Student: How does this antibody Fv sit on its target, a CENP-V/GFA domain-containing protein from Pseudomonadota?

Target: MRGGCLCGAVNYQVSGQVRSVVACHCTQCRKASGHYVAATQVRLECLEIQGNDHLKWYHSSATAKRAFCKICGSQLFWAELESADISIMAGSLDNPTGLQLDRQICTDTKGDYYALPHVKIVDQSSL

Starting design: VH: EVQLQQSGPELVKPGASVKMSCKASGYTAPFVTIHWVKQKPGQGLEWIGFIYIYDGDAKYNEKFKGKATLTSDKSSSTAYMELSSLTSKDSAVYYCARMTRETEALEYWGQGTTLTVSS VL: DVLMTQTPLSLPVSLGDQASISCRSSQSLVDYRGITLLEWYLQKPGQSPKLLIYKASNRLSGVPDRFSGSGSGTDFTLKISRVEAEDLGVYYCFQTNYFPLTFGGGTKLEIK

In silico complex, binder last:
Amino acid sequence: MRGGCLCGAVNYQVSGQVRSVVACHCTQCRKASGHYVAATQVRLECLEIQGNDHLKWYHSSATAKRAFCKICGSQLFWAELESADISIMAGSLDNPTGLQLDRQICTDTKGDYYALPHVKIVDQSSL
Amino acid sequence: EVQLQQSGPELVKPGASVKMSCKASGYTAPFVTIHWVKQKPGQGLEWIGFIYIYDGDAKYNEKFKGKATLTSDKSSSTAYMELSSLTSKDSAVYYCARMTRETEALEYWGQGTTLTVSS
Amino acid sequence: DVLMTQTPLSLPVSLGDQASISCRSSQSLVDYRGITLLEWYLQKPGQSPKLLIYKASNRLSGVPDRFSGSGSGTDFTLKISRVEAEDLGVYYCFQTNYFPLTFGGGTKLEIK
Repeated sequence: MRGGCLCGAVNYQVSGQVRSVVACHCTQCRKASGHYVAATQVRLECLEIQGNDHLKWYHSSATAKRAFCKICGSQLFWAELESADISIMAGSLDNPTGLQLDRQICTDTKGDYYALPHVKIVDQSSL
Repeated sequence: EVQLQQSGPELVKPGASVKMSCKASGYTAPFVTIHWVKQKPGQGLEWIGFIYIYDGDAKYNEKFKGKATLTSDKSSSTAYMELSSLTSKDSAVYYCARMTRETEALEYWGQGTTLTVSS
Repeated sequence: DVLMTQTPLSLPVSLGDQASISCRSSQSLVDYRGITLLEWYLQKPGQSPKLLIYKASNRLSGVPDRFSGSGSGTDFTLKISRVEAEDLGVYYCFQTNYFPLTFGGGTKLEIK
């Protein structure tokens, strides 16, 4: 499974098991993406990145950070510090992904301009 | 059981640099976040910054940029702090502490490294 | 920077008394998730700080139930229902909602 940013400066490959896609409507996700985000998740050891010097990490809190390409702005990753996992913005994956949107979180803070996707709402702290 | 073992006390001259260490033990960890905290004698606590050992990503208190440099060694689960251009204002006890995901707080603390900068 | 103001600076008590320590932040410590990122630490003489309370009101496992944290927004209190000799030392509040992370100035709990 492969993916990358819009301009091609950052690319990645994923091996092993990939979690189903989760949508997050929290205010940080909305501000970061311009909408809500949809993310999958893998083990850190299963993610390999090329073009790391074009990747910028923003510490959105003391326990989480977000990565984007500093050339084109594409949002790529979310990481919870002290986790063995990393979340990948599903839209950055090359087709076919074989993934489905399974669930959504933080719907209390959704934007007022859209209807929720027709998937279950759960309590989950990580993308 | 989690322990943070810090390097021993340092006595250095003004203008020198010092590098101290914080080794995490009792778990398999490249996934450890280590914070550094300064305490001058008889005074309160001051946050310096943190480092994520897995990838060496660090965040600094602006006050300590240029003074402190945080590095890590993933294979030994060790964080390092280098303090440069030392003056008497740098004489303090320096603690490392691990922020855990579950508490989002400094749950584990090292024993402290005493730095004395004397002319 | 978020200013953390602790009162009192020194709190003399008799053993068995209730103690109450205040911490006030210059900005709300409620994060984007609605979680209050305020902690309490105790530093005994000659020792490293130890975490007591996280997320304003959660006791760390192993901390006696005579310790309780309360408050939200900018105004926080640590209470000790019956002070014991092992509770003596300096108490610090700490906020982790804004960089740089900042400690309060400390409150020394000491015997009358």

Tutor: All structures and binding effects here are computed rather than measured. Numbering is sequential along each chain.

Heavy Phe31 lies against target Leu44 and the Glu82 to Ala84 loop. Heavy Arg98 and Arg101 form salt bridges with target Glu82 and Glu80 respectively, while heavy Asp55 and Asp57 pair with target Lys65. The light chain contributes two aromatic rings, Tyr32 and Phe99.

Student: Would ordering light F99Q give me a better binder?

Tutor: No, a worse one is predicted. In CDR-L3, Phe99 covers target His59, Ser61 and Ala62, whereas glutamine only grazes His59. A flexible amide probably cannot replace the ring's broad face. The starting sequence remains our working design.

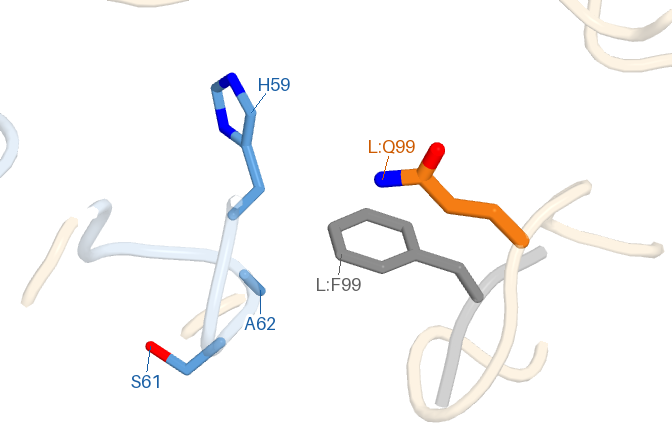
Light F99Q beside target His59, Ser61 and Ala62, with the old side chain gray, the new one orange and target residues blue. Dashes in these pictures mark polar contacts in a single prediction; the discussion ignores those that don't recur across predictions.

Student: I need something at least as good as the working design. Does heavy F50M with light Y32F clear that bar?

Tutor: No, it is predicted to fall far short. Heavy Phe50 in CDR-H2 touches target His59 and Leu81, and light Tyr32 in CDR-L1 meets target Cys26 and Gln28. The variant has no reliable pose, and this pair alone cannot tell us which mutation is responsible.

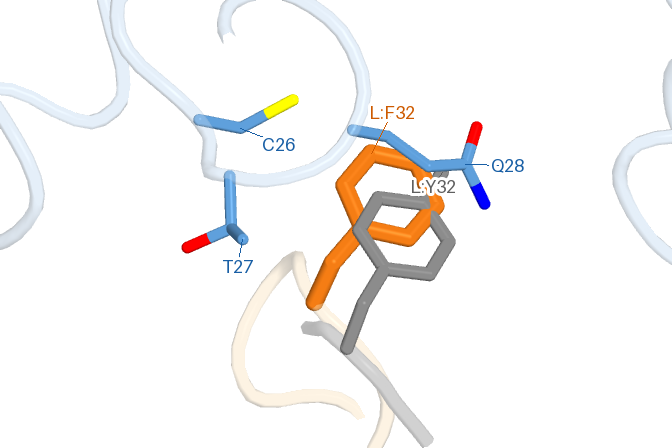
Light Y32F with target Cys26, Thr27 and Gln28.

Student: If we make heavy M99D with light Y32F, do we lose affinity?

Tutor: Yes, predicted affinity falls sharply, and the binder's placement becomes uncertain. Heavy Met99 in CDR-H3 rests on target Ala62. Aspartate is shorter and charged, so burying it against a methyl group could be costly, though two mutations again share the result.

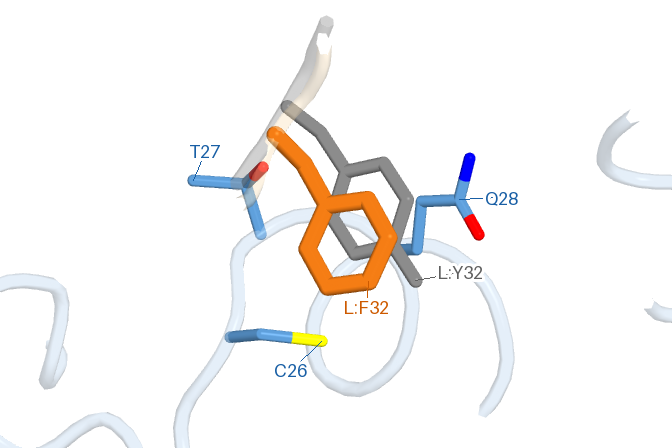
Light Y32F, laid onto the earlier design's pose, with target Cys26, Thr27 and Gln28.

Student: True or false: light Y32F alone binds less tightly than the working design.

Tutor: False; it is predicted to bind more tightly, and we carry it forward. Without its hydroxyl, the ring still meets target Cys26 and Gln28, so local contacts don't explain the gain. Elsewhere, heavy Pro30 picks up target Leu44 and Ala84, and heavy Phe31 shifts toward target Lys65. The result suggests that heavy F50M and M99D drive the preceding losses.

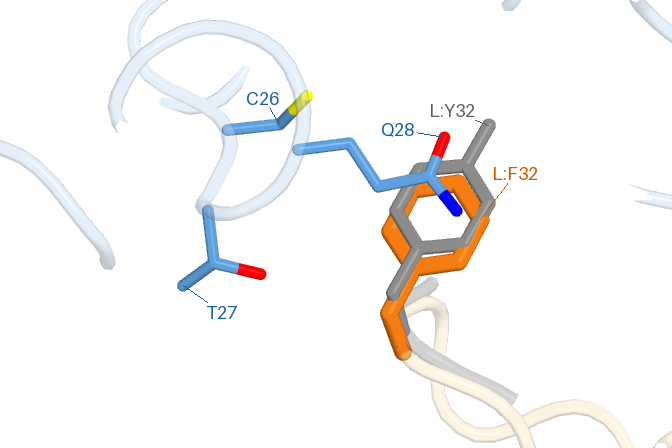
Light Y32F near target Cys26, Thr27 and Gln28.

Student: How does heavy T100N with light F32Y stack up against the working design?

Tutor: Far behind it in predicted binding. Heavy Thr100 in CDR-H3 brushes target Leu81 and Glu82; asparagine brushes only Glu82. The restored light tyrosine keeps its partners, but heavy Pro30 loses its new contacts. Undoing the previous gain may explain part of the drop, and asparagine may also disturb the loop's shape.

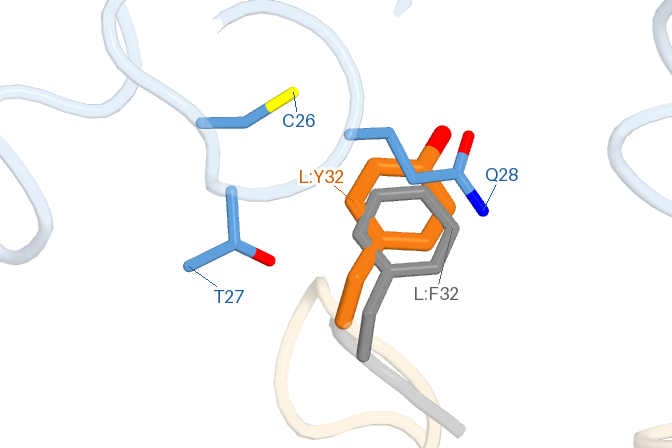
Light F32Y beside target Cys26, Thr27 and Gln28.

Student: Does heavy F31V with light F32E strengthen the hold on the target?

Tutor: No, modelled binding gets much weaker, with no dependable pose. Heavy Phe31 in CDR-H1 lies against target Leu44, Lys65, Ala79 and Ile86, a largely nonpolar patch that valine may be too small to span. Light Glu32 meanwhile puts a charge where a ring meets target Cys26 and Gln28. Either could hurt.

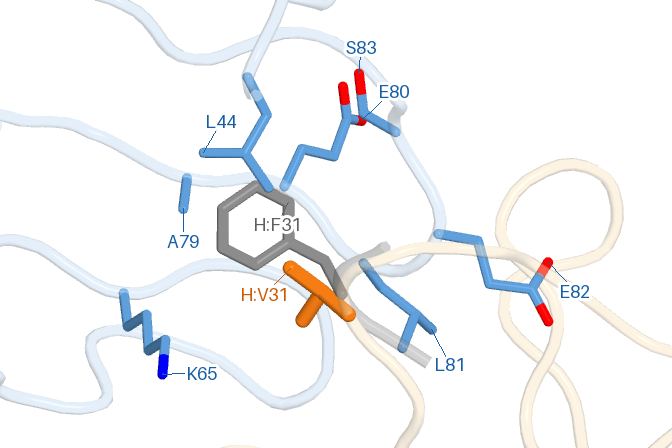
Heavy F31V with target Leu44, Lys65 and Ala79 through Ser83.

Student: Would ordering heavy T33I give me a better binder than I have now?

Tutor: No, the prediction is a worse binder. Both side chains touch target Leu81 from CDR-H1, but nearby heavy Phe31 gains Leu81 while losing target Lys65 and Ile86. The extra bulk or missing hydroxyl may alter the loop, though the contacts don't settle the cause.

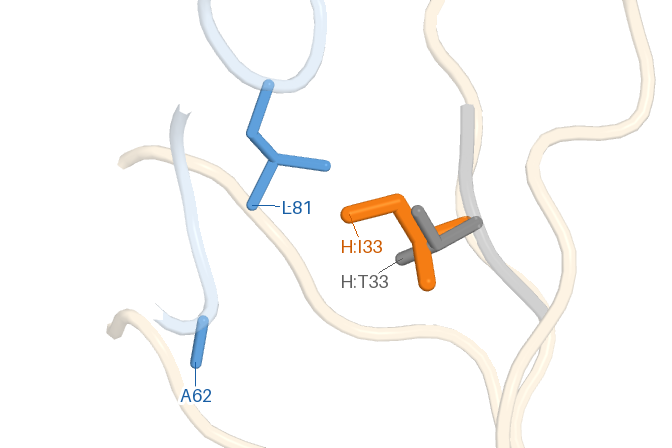
Heavy T33I near target Ala62 and Leu81.

Student: Does heavy F31Y with heavy Y54I at least match the working design?

Tutor: No, its computed binding falls far short. Heavy Tyr31 keeps the backbone hydrogen bond to target Glu82 and most of the packing, but loses target Ile86. In CDR-H2, Ile54 hardly reaches target Leu44, which Tyr54 leans on. A poorly accommodated hydroxyl at 31 and shorter reach at 54 are both plausible causes.

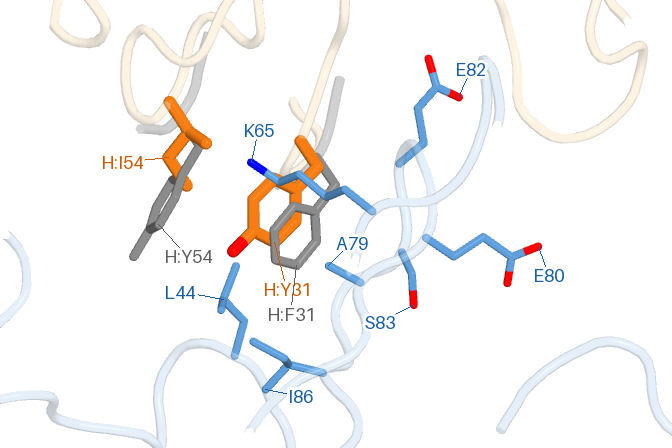
Heavy F31Y and Y54I among target residues including Leu44, Lys65, Ala79, Glu82 and Ile86.

Student: If we make heavy Y52W and heavy R101K, do we lose affinity?

Tutor: No, we gain predicted affinity, and both enter the working design. In CDR-H2, Tyr52 touches only target Lys65, while the larger tryptophan spans Ala64, Lys65, Ala79 and Glu80. In CDR-H3, Lys101 gives up target Leu81 but keeps the salt bridge to Glu80 and a backbone hydrogen bond with Glu82. Broader aromatic packing is a likely explanation, although neither mutation is isolated.

Heavy Phe31 also trades target Lys65 and Ile86 for Glu80 and Leu81, so losing those first two contacts need not be harmful.

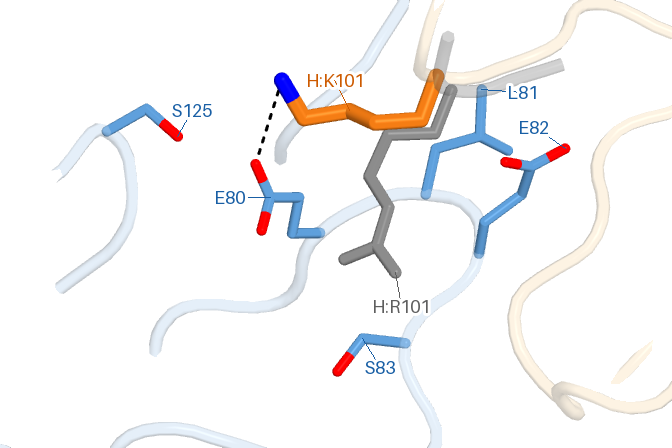
Heavy R101K with target Glu80 through Ser83 and Ser125.

Student: True or false: heavy D57Y with light F99M binds less tightly than the working design.

Tutor: True, much less tightly by prediction, and no trustworthy pose emerges. Heavy Asp57 in CDR-H2 hydrogen-bonds to target His59 and forms a salt bridge with Lys65, which neutral tyrosine cannot do. Light Met99 removes the ring lying on target His59 and Ser61. Together they may undermine the same patch.

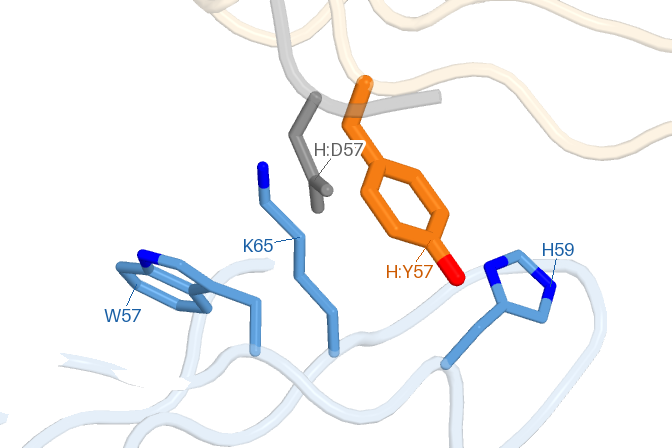
Heavy D57Y beside target Trp57, His59 and Lys65.

Student: How does the variant with heavy K101N and light F99H compare on binding?

Tutor: It is predicted to be far behind, with its placement unresolved. Asparagine lacks the reach and charge that heavy Lys101 offers target Glu80. Histidine keeps a ring at light 99, but a smaller, more polar one for target His59 and Ser61. Their costs cannot be separated.

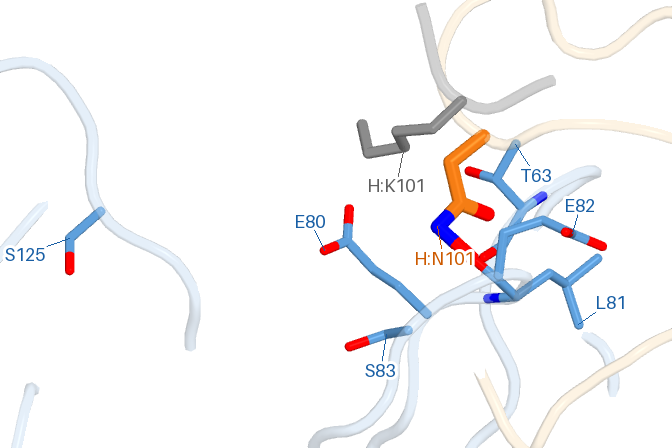
Heavy K101N with target Thr63, Glu80 through Ser83 and Ser125.

Student: Does heavy T100S strengthen the binder's hold?

Tutor: No, predicted binding stays roughly level, so we keep threonine. Both residues only skim target Leu81 and Glu82, suggesting that threonine's methyl group contributes little. A new contact between heavy Asp57 and target Trp57 brings no clear benefit.

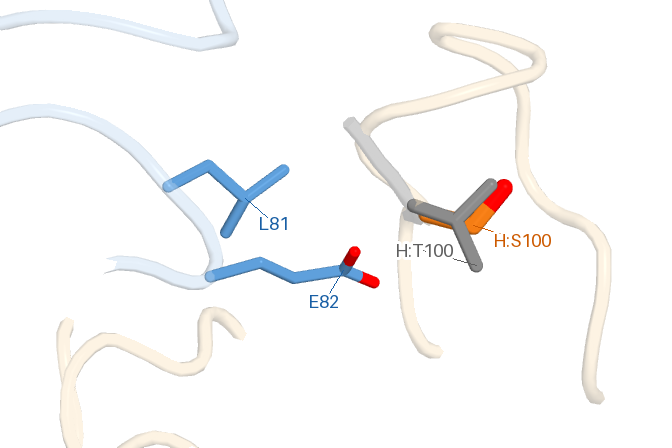
Heavy T100S near target Leu81 and Glu82.

Student: Would ordering heavy E102K with light F32Y get me a better binder?

Tutor: Yes, a better one is predicted, and it becomes the working design. Heavy Glu102 in CDR-H3 grazes target Glu82, whereas lysine has no lasting target contact. Light Tyr32 keeps target Cys26 and Gln28. No new contact explains the gain, but reversing the charge may relieve repulsion near the acidic target loop. The earlier preference for light Phe32 points toward E102K as the cause, though it is never tested alone.

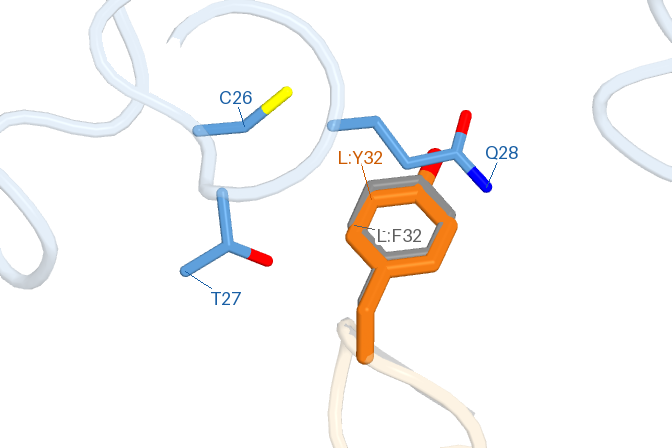
Light F32Y with target Cys26, Thr27 and Gln28.

Student: I need to match that design. Does heavy P30L with light F99M clear the bar?

Tutor: No, it is expected to fall short. In CDR-H1, Pro30 touches target Leu44 and Ala84, while leucine keeps only Ala84, and neighbouring heavy Ala29 loses target Ser83. Light Met99 retains target Ala62 but loses His59 and Ser61. Proline's rigidity and phenylalanine's flat shape may matter more than hydrophobicity alone.

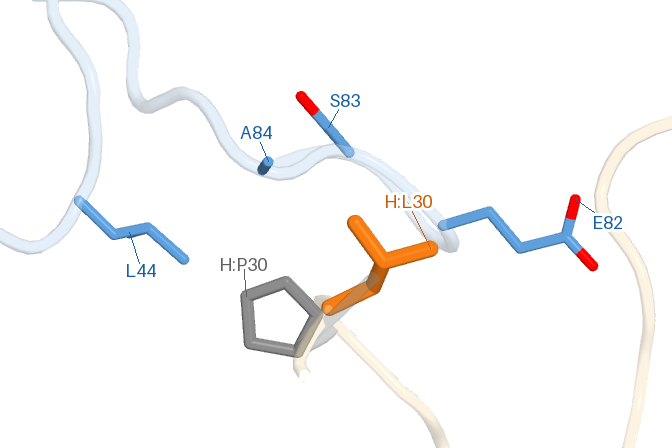
Heavy P30L beside target Leu44, Glu82, Ser83 and Ala84.

Student: If we make heavy Y54F and light T96F, do we lose affinity?

Tutor: Yes, computed affinity falls. Heavy Phe54 still rests on target Leu44, and light Phe96 in CDR-L3, like threonine, scarcely reaches target Ala62. The contacts leave this loss unexplained; the missing hydroxyl or the added bulk could matter.

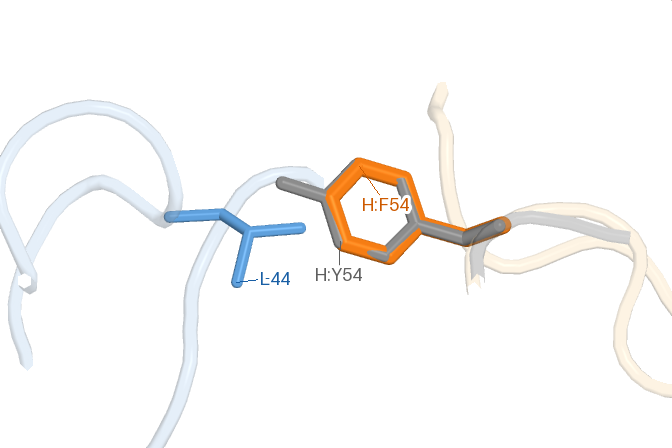
Heavy Y54F beside target Leu44.

Student: Which design is best overall?

Tutor: The one carrying heavy Y52W, R101K and E102K, with light 32 back at tyrosine. It is predicted to bind far better than the start, with a confidently modelled interface.

Final design: VH: EVQLQQSGPELVKPGASVKMSCKASGYTAPFVTIHWVKQKPGQGLEWIGFIWIYDGDAKYNEKFKGKATLTSDKSSSTAYMELSSLTSKDSAVYYCARMTKKTEALEYWGQGTTLTVSS VL: DVLMTQTPLSLPVSLGDQASISCRSSQSLVDYRGITLLEWYLQKPGQSPKLLIYKASNRLSGVPDRFSGSGSGTDFTLKISRVEAEDLGVYYCFQTNYFPLTFGGGTKLEIK

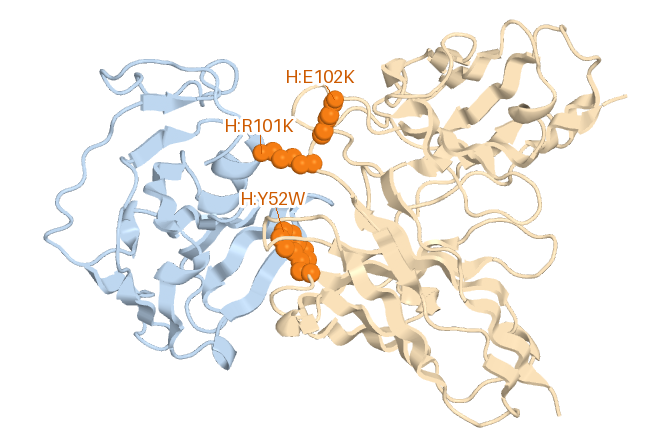
The whole final complex, with the target pale blue, the binder pale orange and side chains that differ from the start as orange spheres.

Student: What does this target want from a binder?

Tutor: The predictions favor aromatic packing flanked by complementary charges. Heavy Phe31 and Trp52 cover the surface around target Ala79, heavy Pro30 and Tyr54 meet target Leu44, and heavy Phe50 and light Phe99 lie against target His59. Light 32 accommodates phenylalanine or tyrosine.

They also favor positive residues at heavy 98, 101 and probably 102 near target Glu80 and Glu82, and aspartates at heavy 55 and 57 facing target Lys65. Keep heavy 33 and 100 small and hydroxyl-bearing, and heavy 99 nonpolar. Though much of the evidence comes from paired mutations, avoid trading interface rings for smaller or flexible side chains, putting acids on packing surfaces, or removing the salt bridges.